Nanobody variants against a Bradyrhizobium AlpA family regulator

The target was an AlpA family transcriptional regulator from Bradyrhizobium, possibly a single domain of the protein, with this sequence: MATRPEITGRKTQSTVTLMAYSIEQFCQAHGISIDLYFKMQRQGLGPATMKVGSRTLISVEAAAAWRRERESDAKNFTAAE

The site took in a helical stretch around Met40 and Gln43, the following loop at Gly44 to Gly46, a helix carrying Glu69 to Asn76, and outlying loop residues such as Ile32 and Phe77. All structures and binding outcomes were predictions from modeled complexes, and none was measured.

The starting binder was a 125-residue nanobody (VHH): EVQLLESGGGEVQPGGSLRLSCAASGFTFSTRAMSWYRQAPGKQREWVSTITSSGRINYAESVKGRFTISRDNAKNTLYLQMSSLRAEDTAVYYCAKLVFYRSRDTGRFSLSAYWGQGTLVTVKP

The predicted pose of the binder on its target:
């Protein structure tokens, strides 16, 4: 019979190409915790956001800009103790 | 090794202005987000402002419209122009280099900071 596709629970992501992330989607896609996301936002280091009604979204473009800034940080990365 | 040396603190009357500087060395300044923090006596250190490597700027609500962060990458120097100073701005001001890193042990990203020694700003009554 047909091969059963991966359904849930295995960290396999079925992704639709998004133009904007929710906070949860942004964190998942970038391997950071929601707690770290809010710590970064409170210290001016998070991505630019947009409000749509009551929702906070991060555009793909804002996420990319944020990634470029973090890559600069990572290239000079010093392991913290 | 990372060194951050704050200067420009002093005594000022309410409504006055001061410009703080932070000379940085031991890292590639232009690629790092830099921040100012402050600590009033008996209180926790509080975030004041951040300027990112791409030039994005954010301020704590308590200082918006009165303080201006800037950086000069050619001089490896971070600045904080403070105006309309109030008694509640009295604090030791710290320059900070913010570091985003991934722990190899846990795989989790973390945020940490290197701090300068601070410069005291006193707004007289």

Residues were numbered sequentially along each chain, without an antibody numbering scheme. Each design was made from the template, meaning the best design up to that point, and was compared with it.

The first design carried A33V+S54R. Ala33 in CDR1 had grazed target Leu45, Arg70 and Asp73, while Ser54 in CDR2 had hydrogen-bonded to target Glu69. The pair likely disfavored complex formation and was dropped. No reliable complex emerged. Either larger side chain may have crowded the interface, and their effects could not be separated.

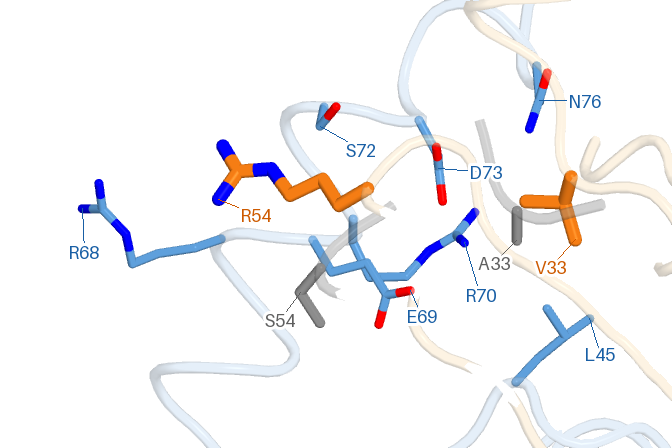
A33V+S54R near target Leu45, Glu69, Arg70 and Asp73, with old side chains in gray, new ones in orange and target residues in blue. Throughout, dashed lines are the polar contacts of just the one model drawn; a bond that most other predictions lack is treated as absent in the text.

Y101W enlarged a CDR3 aromatic residue that lay against target Phe77. In its presence, predicted binding appeared unaffected, and the template stayed as it was. Tryptophan met the same phenylalanine, suggesting that tyrosine already supplied enough ring surface.

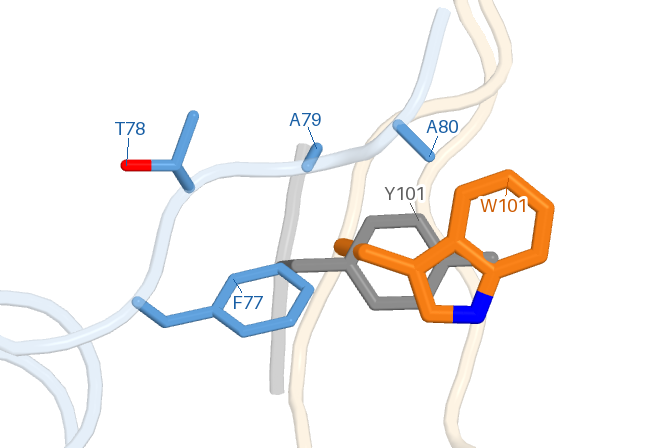
Y101W beside target Phe77 to Ala80.

R32S shortened a CDR1 arginine that rested on target Asp73 and hydrogen-bonded to its backbone. With R32S, the binder likely ranked above the template, and it became the new template. Ser32 hydrogen-bonded to target Asn76, and the backbone of binder Ala33 gained a hydrogen bond to target Asp73. The smaller residue may have let CDR1 settle against the helix.

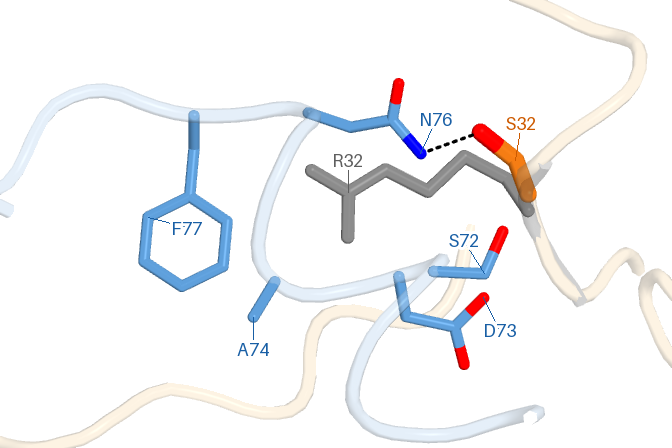
R32S with target Ser72, Asp73, Asn76 and Phe77.

I57T+N58A changed two CDR2 neighbors. Ile57 had no lasting target contact, whereas Asn58 lay against target Gly44. The combination likely disfavored complex formation and was not kept. Thr57 also made no lasting contact, Ala58 only brushed the glycine, and binder Phe109 lost its contact with target Ile32. Reduced coverage of the target loop was one possible cause.

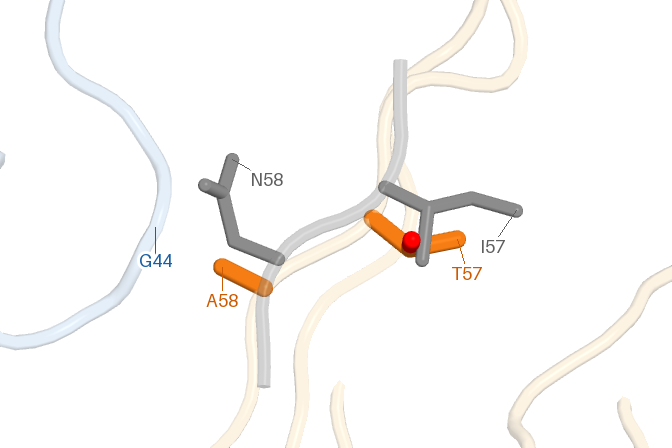
I57T+N58A near target Gly44.

N58A was then made alone, again trimming the side chain that covered target Gly44. In its presence, predicted binding appeared diminished, so Asn58 stayed. Alanine hardly reached the glycine. Binder Val99 also lost contact with target Phe77, and binder Leu111 with target Lys39 and Met40. Because glycine leaves backbone exposed, asparagine's reach may have helped seat the binder. Its loss could account for the preceding result without I57T.

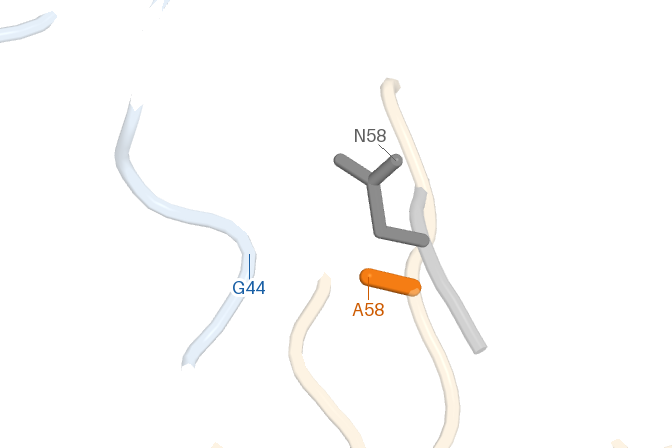
N58A facing target Gly44.

K97L replaced a CDR3 lysine that lightly touched target Asn76. With K97L, the binder likely ranked alongside the template, which was retained. Leu97 and binder Tyr114 both gained contact with target Phe77, but binder Tyr101 lost it, and the bond from binder Ala33 to target Asp73 disappeared. The gains and losses may have canceled.

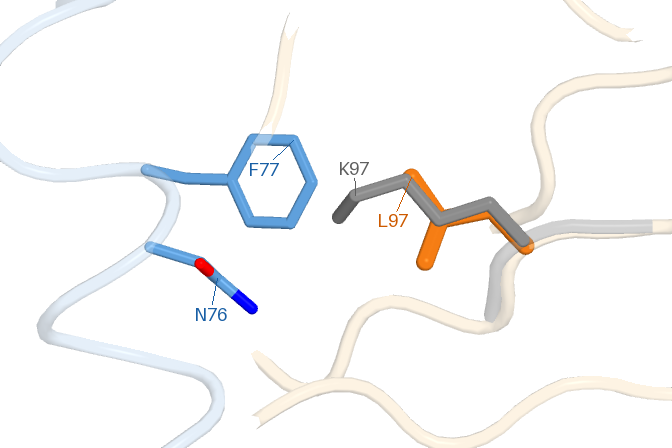
K97L next to target Asn76 and Phe77.

T52I altered a CDR2 threonine that sat against target Glu69 and hydrogen-bonded to it. The substitution was predicted to strongly disfavor complex formation and was discarded. The binder could not be placed with confidence. Isoleucine kept the branched shape but lacked the hydroxyl, which probably left a bulkier, nonpolar group facing the carboxylate.

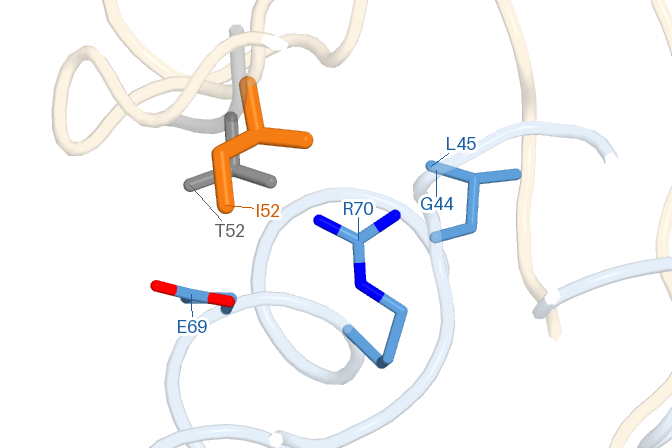
T52I among target Gly44, Leu45, Glu69 and Arg70.

F109R put a charge at a CDR3 position whose ring leaned on target Ile32. In its presence, modeled binding appeared unaffected, and Phe109 was kept. Arg109 only skimmed target Leu36. Binder Phe100 gained contacts with target Leu45 and Phe77, binder Tyr101 moved from target Phe77 to Ala80, and binder Arg56 was no longer close to the like charge of target Arg70. These shifts may have offset the lost packing.

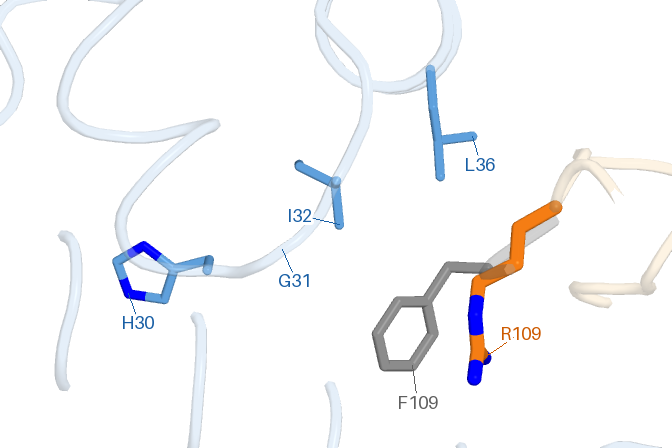
F109R near target His30, Gly31, Ile32 and Leu36.

F109Y added a hydroxyl to the same ring beside target Ile32. With F109Y, the binder likely ranked level with the template and did not replace it. Tyrosine lay against target Gly31 and Ile32, apparently doing much the same job as phenylalanine.

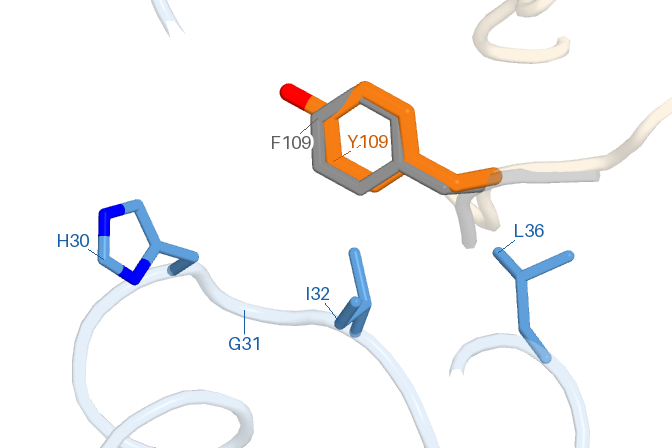
F109Y near target His30, Gly31, Ile32 and Leu36.

S54K replaced the CDR2 serine that hydrogen-bonded to target Glu69. It likely disfavored complex formation by a wide margin and was dropped. No dependable binding position was found. Although lysine could in principle pair with glutamate, this position seemed to need a short hydrogen-bond donor, in keeping with the earlier design containing S54R.

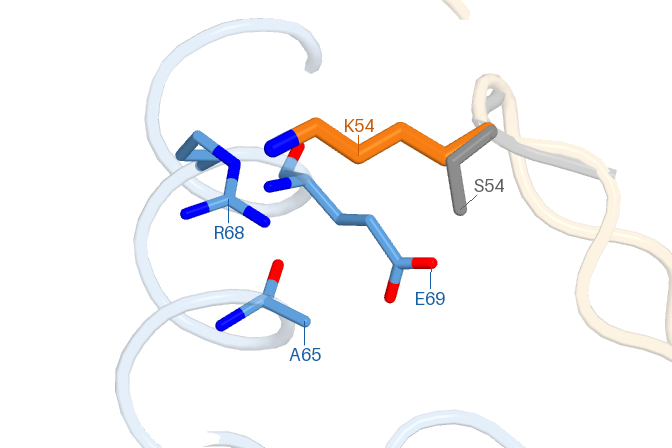
S54K laid onto the template's pose, with target Ala65, Arg68 and Glu69.

S32A+L98D changed the CDR1 serine bonded to target Asn76 and a CDR3 leucine resting on target Leu45. In the presence of both, predicted binding appeared unaffected, and neither was carried forward. Ala32 only grazed target Asp73 and Asn76, while Asp98 still met Leu45, now joined by binder Thr50. Binder Arg56 again drew away from target Arg70. Neither the serine's bond nor a hydrophobic residue at 98 seemed essential, although the substitutions could have compensated for each other.

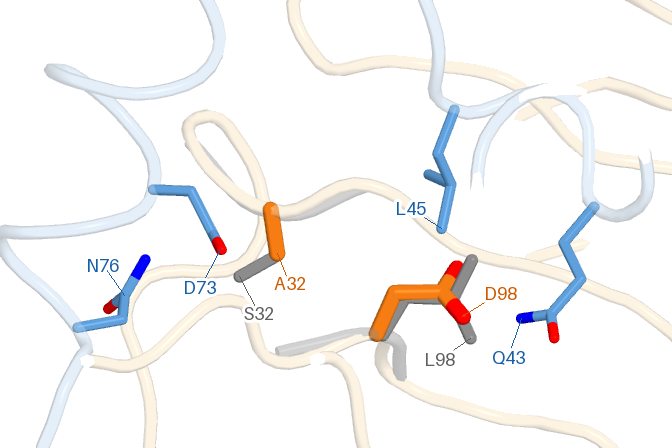
S32A+L98D with target Gln43, Leu45, Asp73 and Asn76.

F109P exchanged the aromatic ring on target Ile32 for proline. With F109P, the binder likely ranked alongside the template, which stood. Proline made only faint contact with target Gly31, Ile32 and Leu36. Binder Phe100 picked up target Leu45, binder Tyr101 left target Phe77, and binder Arg56 parted from target Arg70. Similar outcomes for arginine, tyrosine and proline suggested a permissive position.

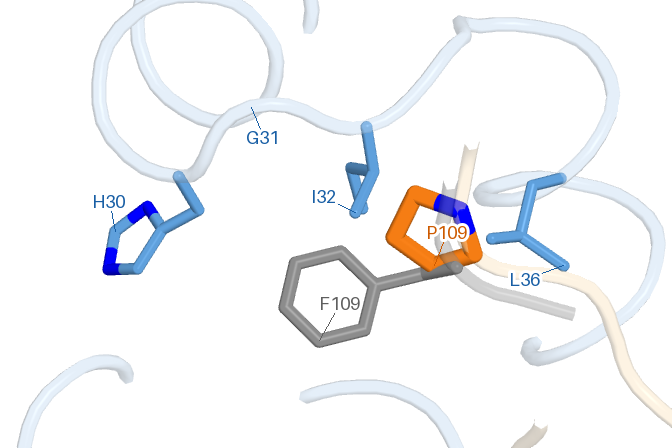
F109P beside target His30, Gly31, Ile32 and Leu36.

T52R placed arginine where the CDR2 threonine had bonded to target Glu69. It likely disfavored complex formation severely and was set aside. No credible complex was obtained. Since isoleucine had fared similarly, the position probably required a compact hydroxyl-bearing side chain, for which an opposite charge was no substitute.

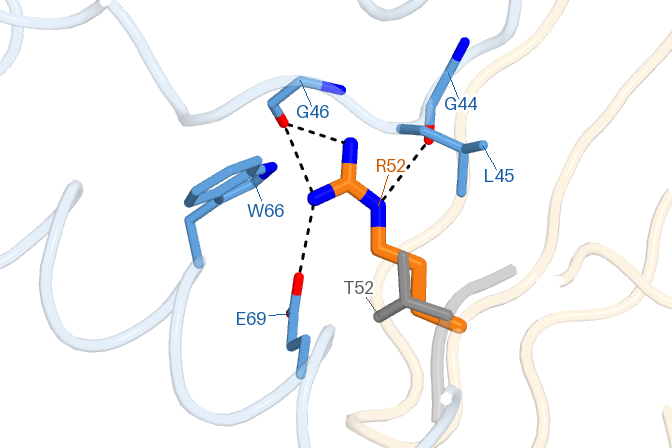
T52R with target Gly44 to Gly46, Trp66 and Glu69.

T31D changed a CDR1 threonine that hydrogen-bonded to target Asn76 and, through its backbone, to target Ser72. In its presence, computed binding appeared unchanged, and the template kept Thr31. Asp31 rested on Ser72 and formed a backbone-to-backbone hydrogen bond with target Asp73, apparently an even trade.

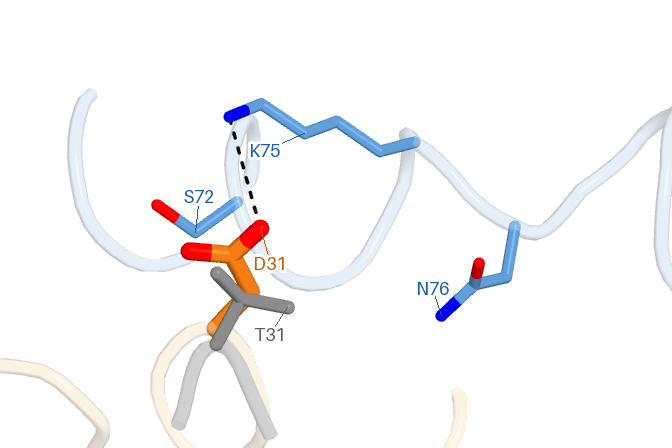
T31D near target Ser72, Lys75 and Asn76.

S53Y enlarged a CDR2 serine that only brushed target Glu69, Ser72 and Asp73. With S53Y, the binder likely ranked far below the template and was discarded. Its placement on the target was uncertain. Despite its light contacts, the serine probably occupied a gap too narrow for an aromatic ring.

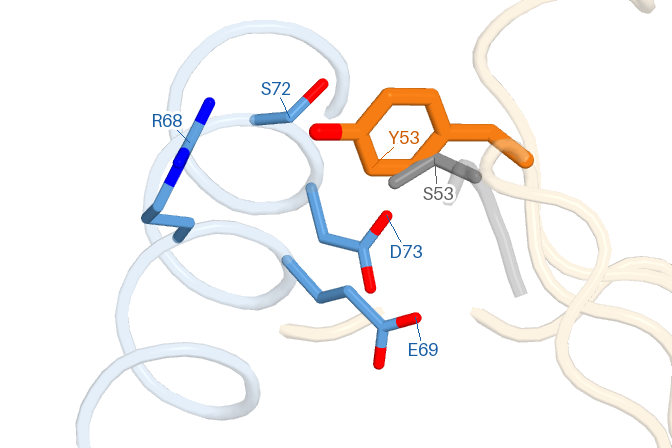
S53Y facing target Arg68, Glu69, Ser72 and Asp73.

T31G+S110G removed two side chains. Thr31 had bonded to target Ser72 and Asn76, and Ser110 in CDR3 had grazed target Leu36. The pair likely favored complex formation and joined R32S in the template. Binder Gly31 kept the backbone bond to Ser72 but not the bond to Asn76, Gly110 still grazed Leu36, and binder Phe100 gained contact with target Ile32. Added backbone freedom may have improved the fit of the loops, but neither substitution could be credited alone.

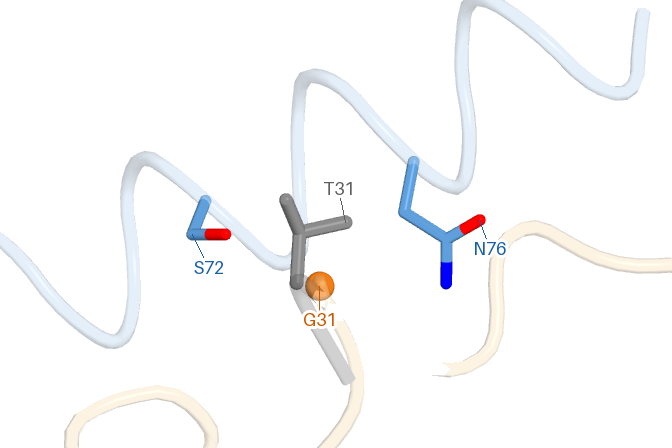
T31G beside target Ser72 and Asn76.

R56L+F100D altered CDR2 and CDR3 together. Arg56 had formed a salt bridge with target Glu69 and a hydrogen bond to the backbone of target Gly46, while Phe100 had nestled against target Ile32, Met40, Trp66 and Arg70. In the presence of both substitutions, predicted binding appeared greatly diminished, and the template was unchanged. No reliable complex emerged. Leucine could not supply arginine's polar bonds, and aspartate would be costly to bury in a largely nonpolar patch, so either or both could have been responsible.

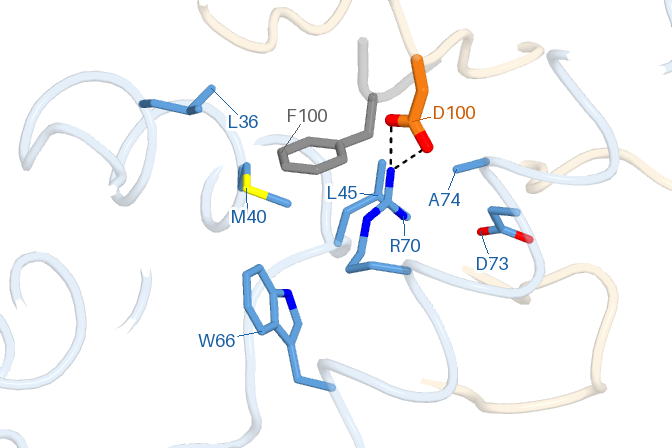
F100D among target Leu36, Met40, Leu45, Trp66 and Arg70.

S53K lengthened the CDR2 serine that now lightly touched target Glu69 and Ser72. With S53K, the binder likely ranked far below the template, so Ser53 remained. The model gave no trustworthy placement. That lysine and tyrosine fared alike pointed to limited room, which the nearby negative charge did not seem to offset.

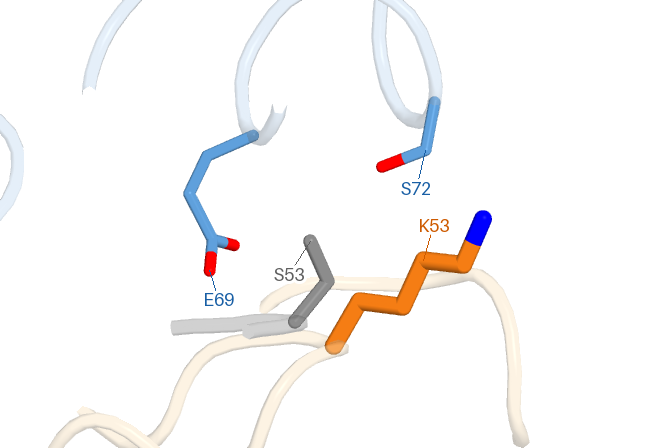
S53K next to target Glu69 and Ser72.

L98H replaced the CDR3 leucine lying on target Leu45. It likely favored complex formation and was adopted. His98 kept the Leu45 contact, binder Gly31 gained a backbone-to-backbone hydrogen bond with target Asp73, and binder Phe100 lost contact with target Ile32. A more polar ring may have suited this spot, but the contacts did not clearly explain the gain.

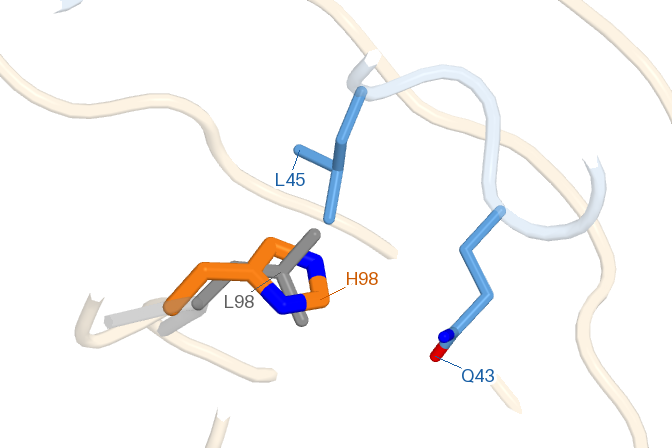
L98H with target Gln43 and Leu45.

The best design overall carried T31G+R32S+L98H+S110G and was predicted to rank far above the starting binder, with moderate confidence in its modeled interface. Its sequence was: EVQLLESGGGEVQPGGSLRLSCAASGFTFSGSAMSWYRQAPGKQREWVSTITSSGRINYAESVKGRFTISRDNAKNTLYLQMSSLRAEDTAVYYCAKHVFYRSRDTGRFGLSAYWGQGTLVTVKP

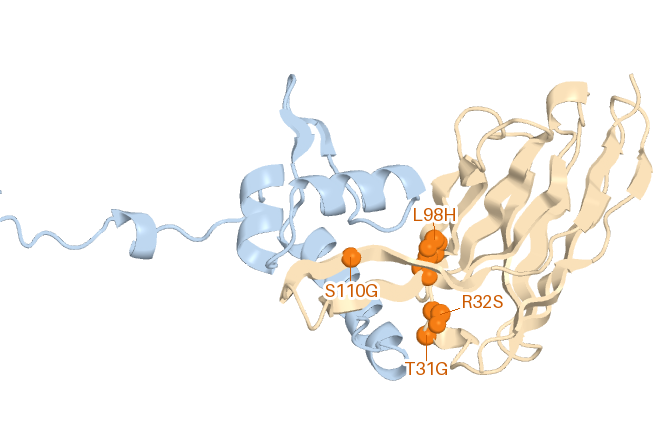
The whole final complex, with the target in pale blue, the binder in pale orange and the side chains that differ from the start as orange spheres.

Taken together, the predictions favored a binder with a closely fitted, polar CDR2 around target Glu69. That meant short hydroxyl side chains at binder positions 52 and 54 and a small residue at 53. Every larger residue tried alone at these positions sharply lowered predicted binding, even when its charge complemented the glutamate. Binder Arg56 added a salt bridge to Glu69, and binder Phe100 supplied aromatic packing against target Met40 and Arg70. These two appeared worth keeping, although they were only changed together.

At target Gln43 and Gly44, the models preferred asparagine to alanine at binder position 58. Binder Tyr37, Trp47 and Thr50 hydrogen-bonded to Gln43 but were never varied. In CDR1, the predictions favored serine over arginine at 32, with the loop's backbone bonding to the helix around target Asp73. They also favored glycines at binder positions 31 and 110, as a pair, and histidine at 98 against target Leu45. Binder positions 97, 101 and 109 tolerated the substitutions tried without a predicted gain. The changes to avoid were added bulk at binder positions 52 to 54, trimming Asn58 to alanine, and giving up Arg56 and Phe100 together.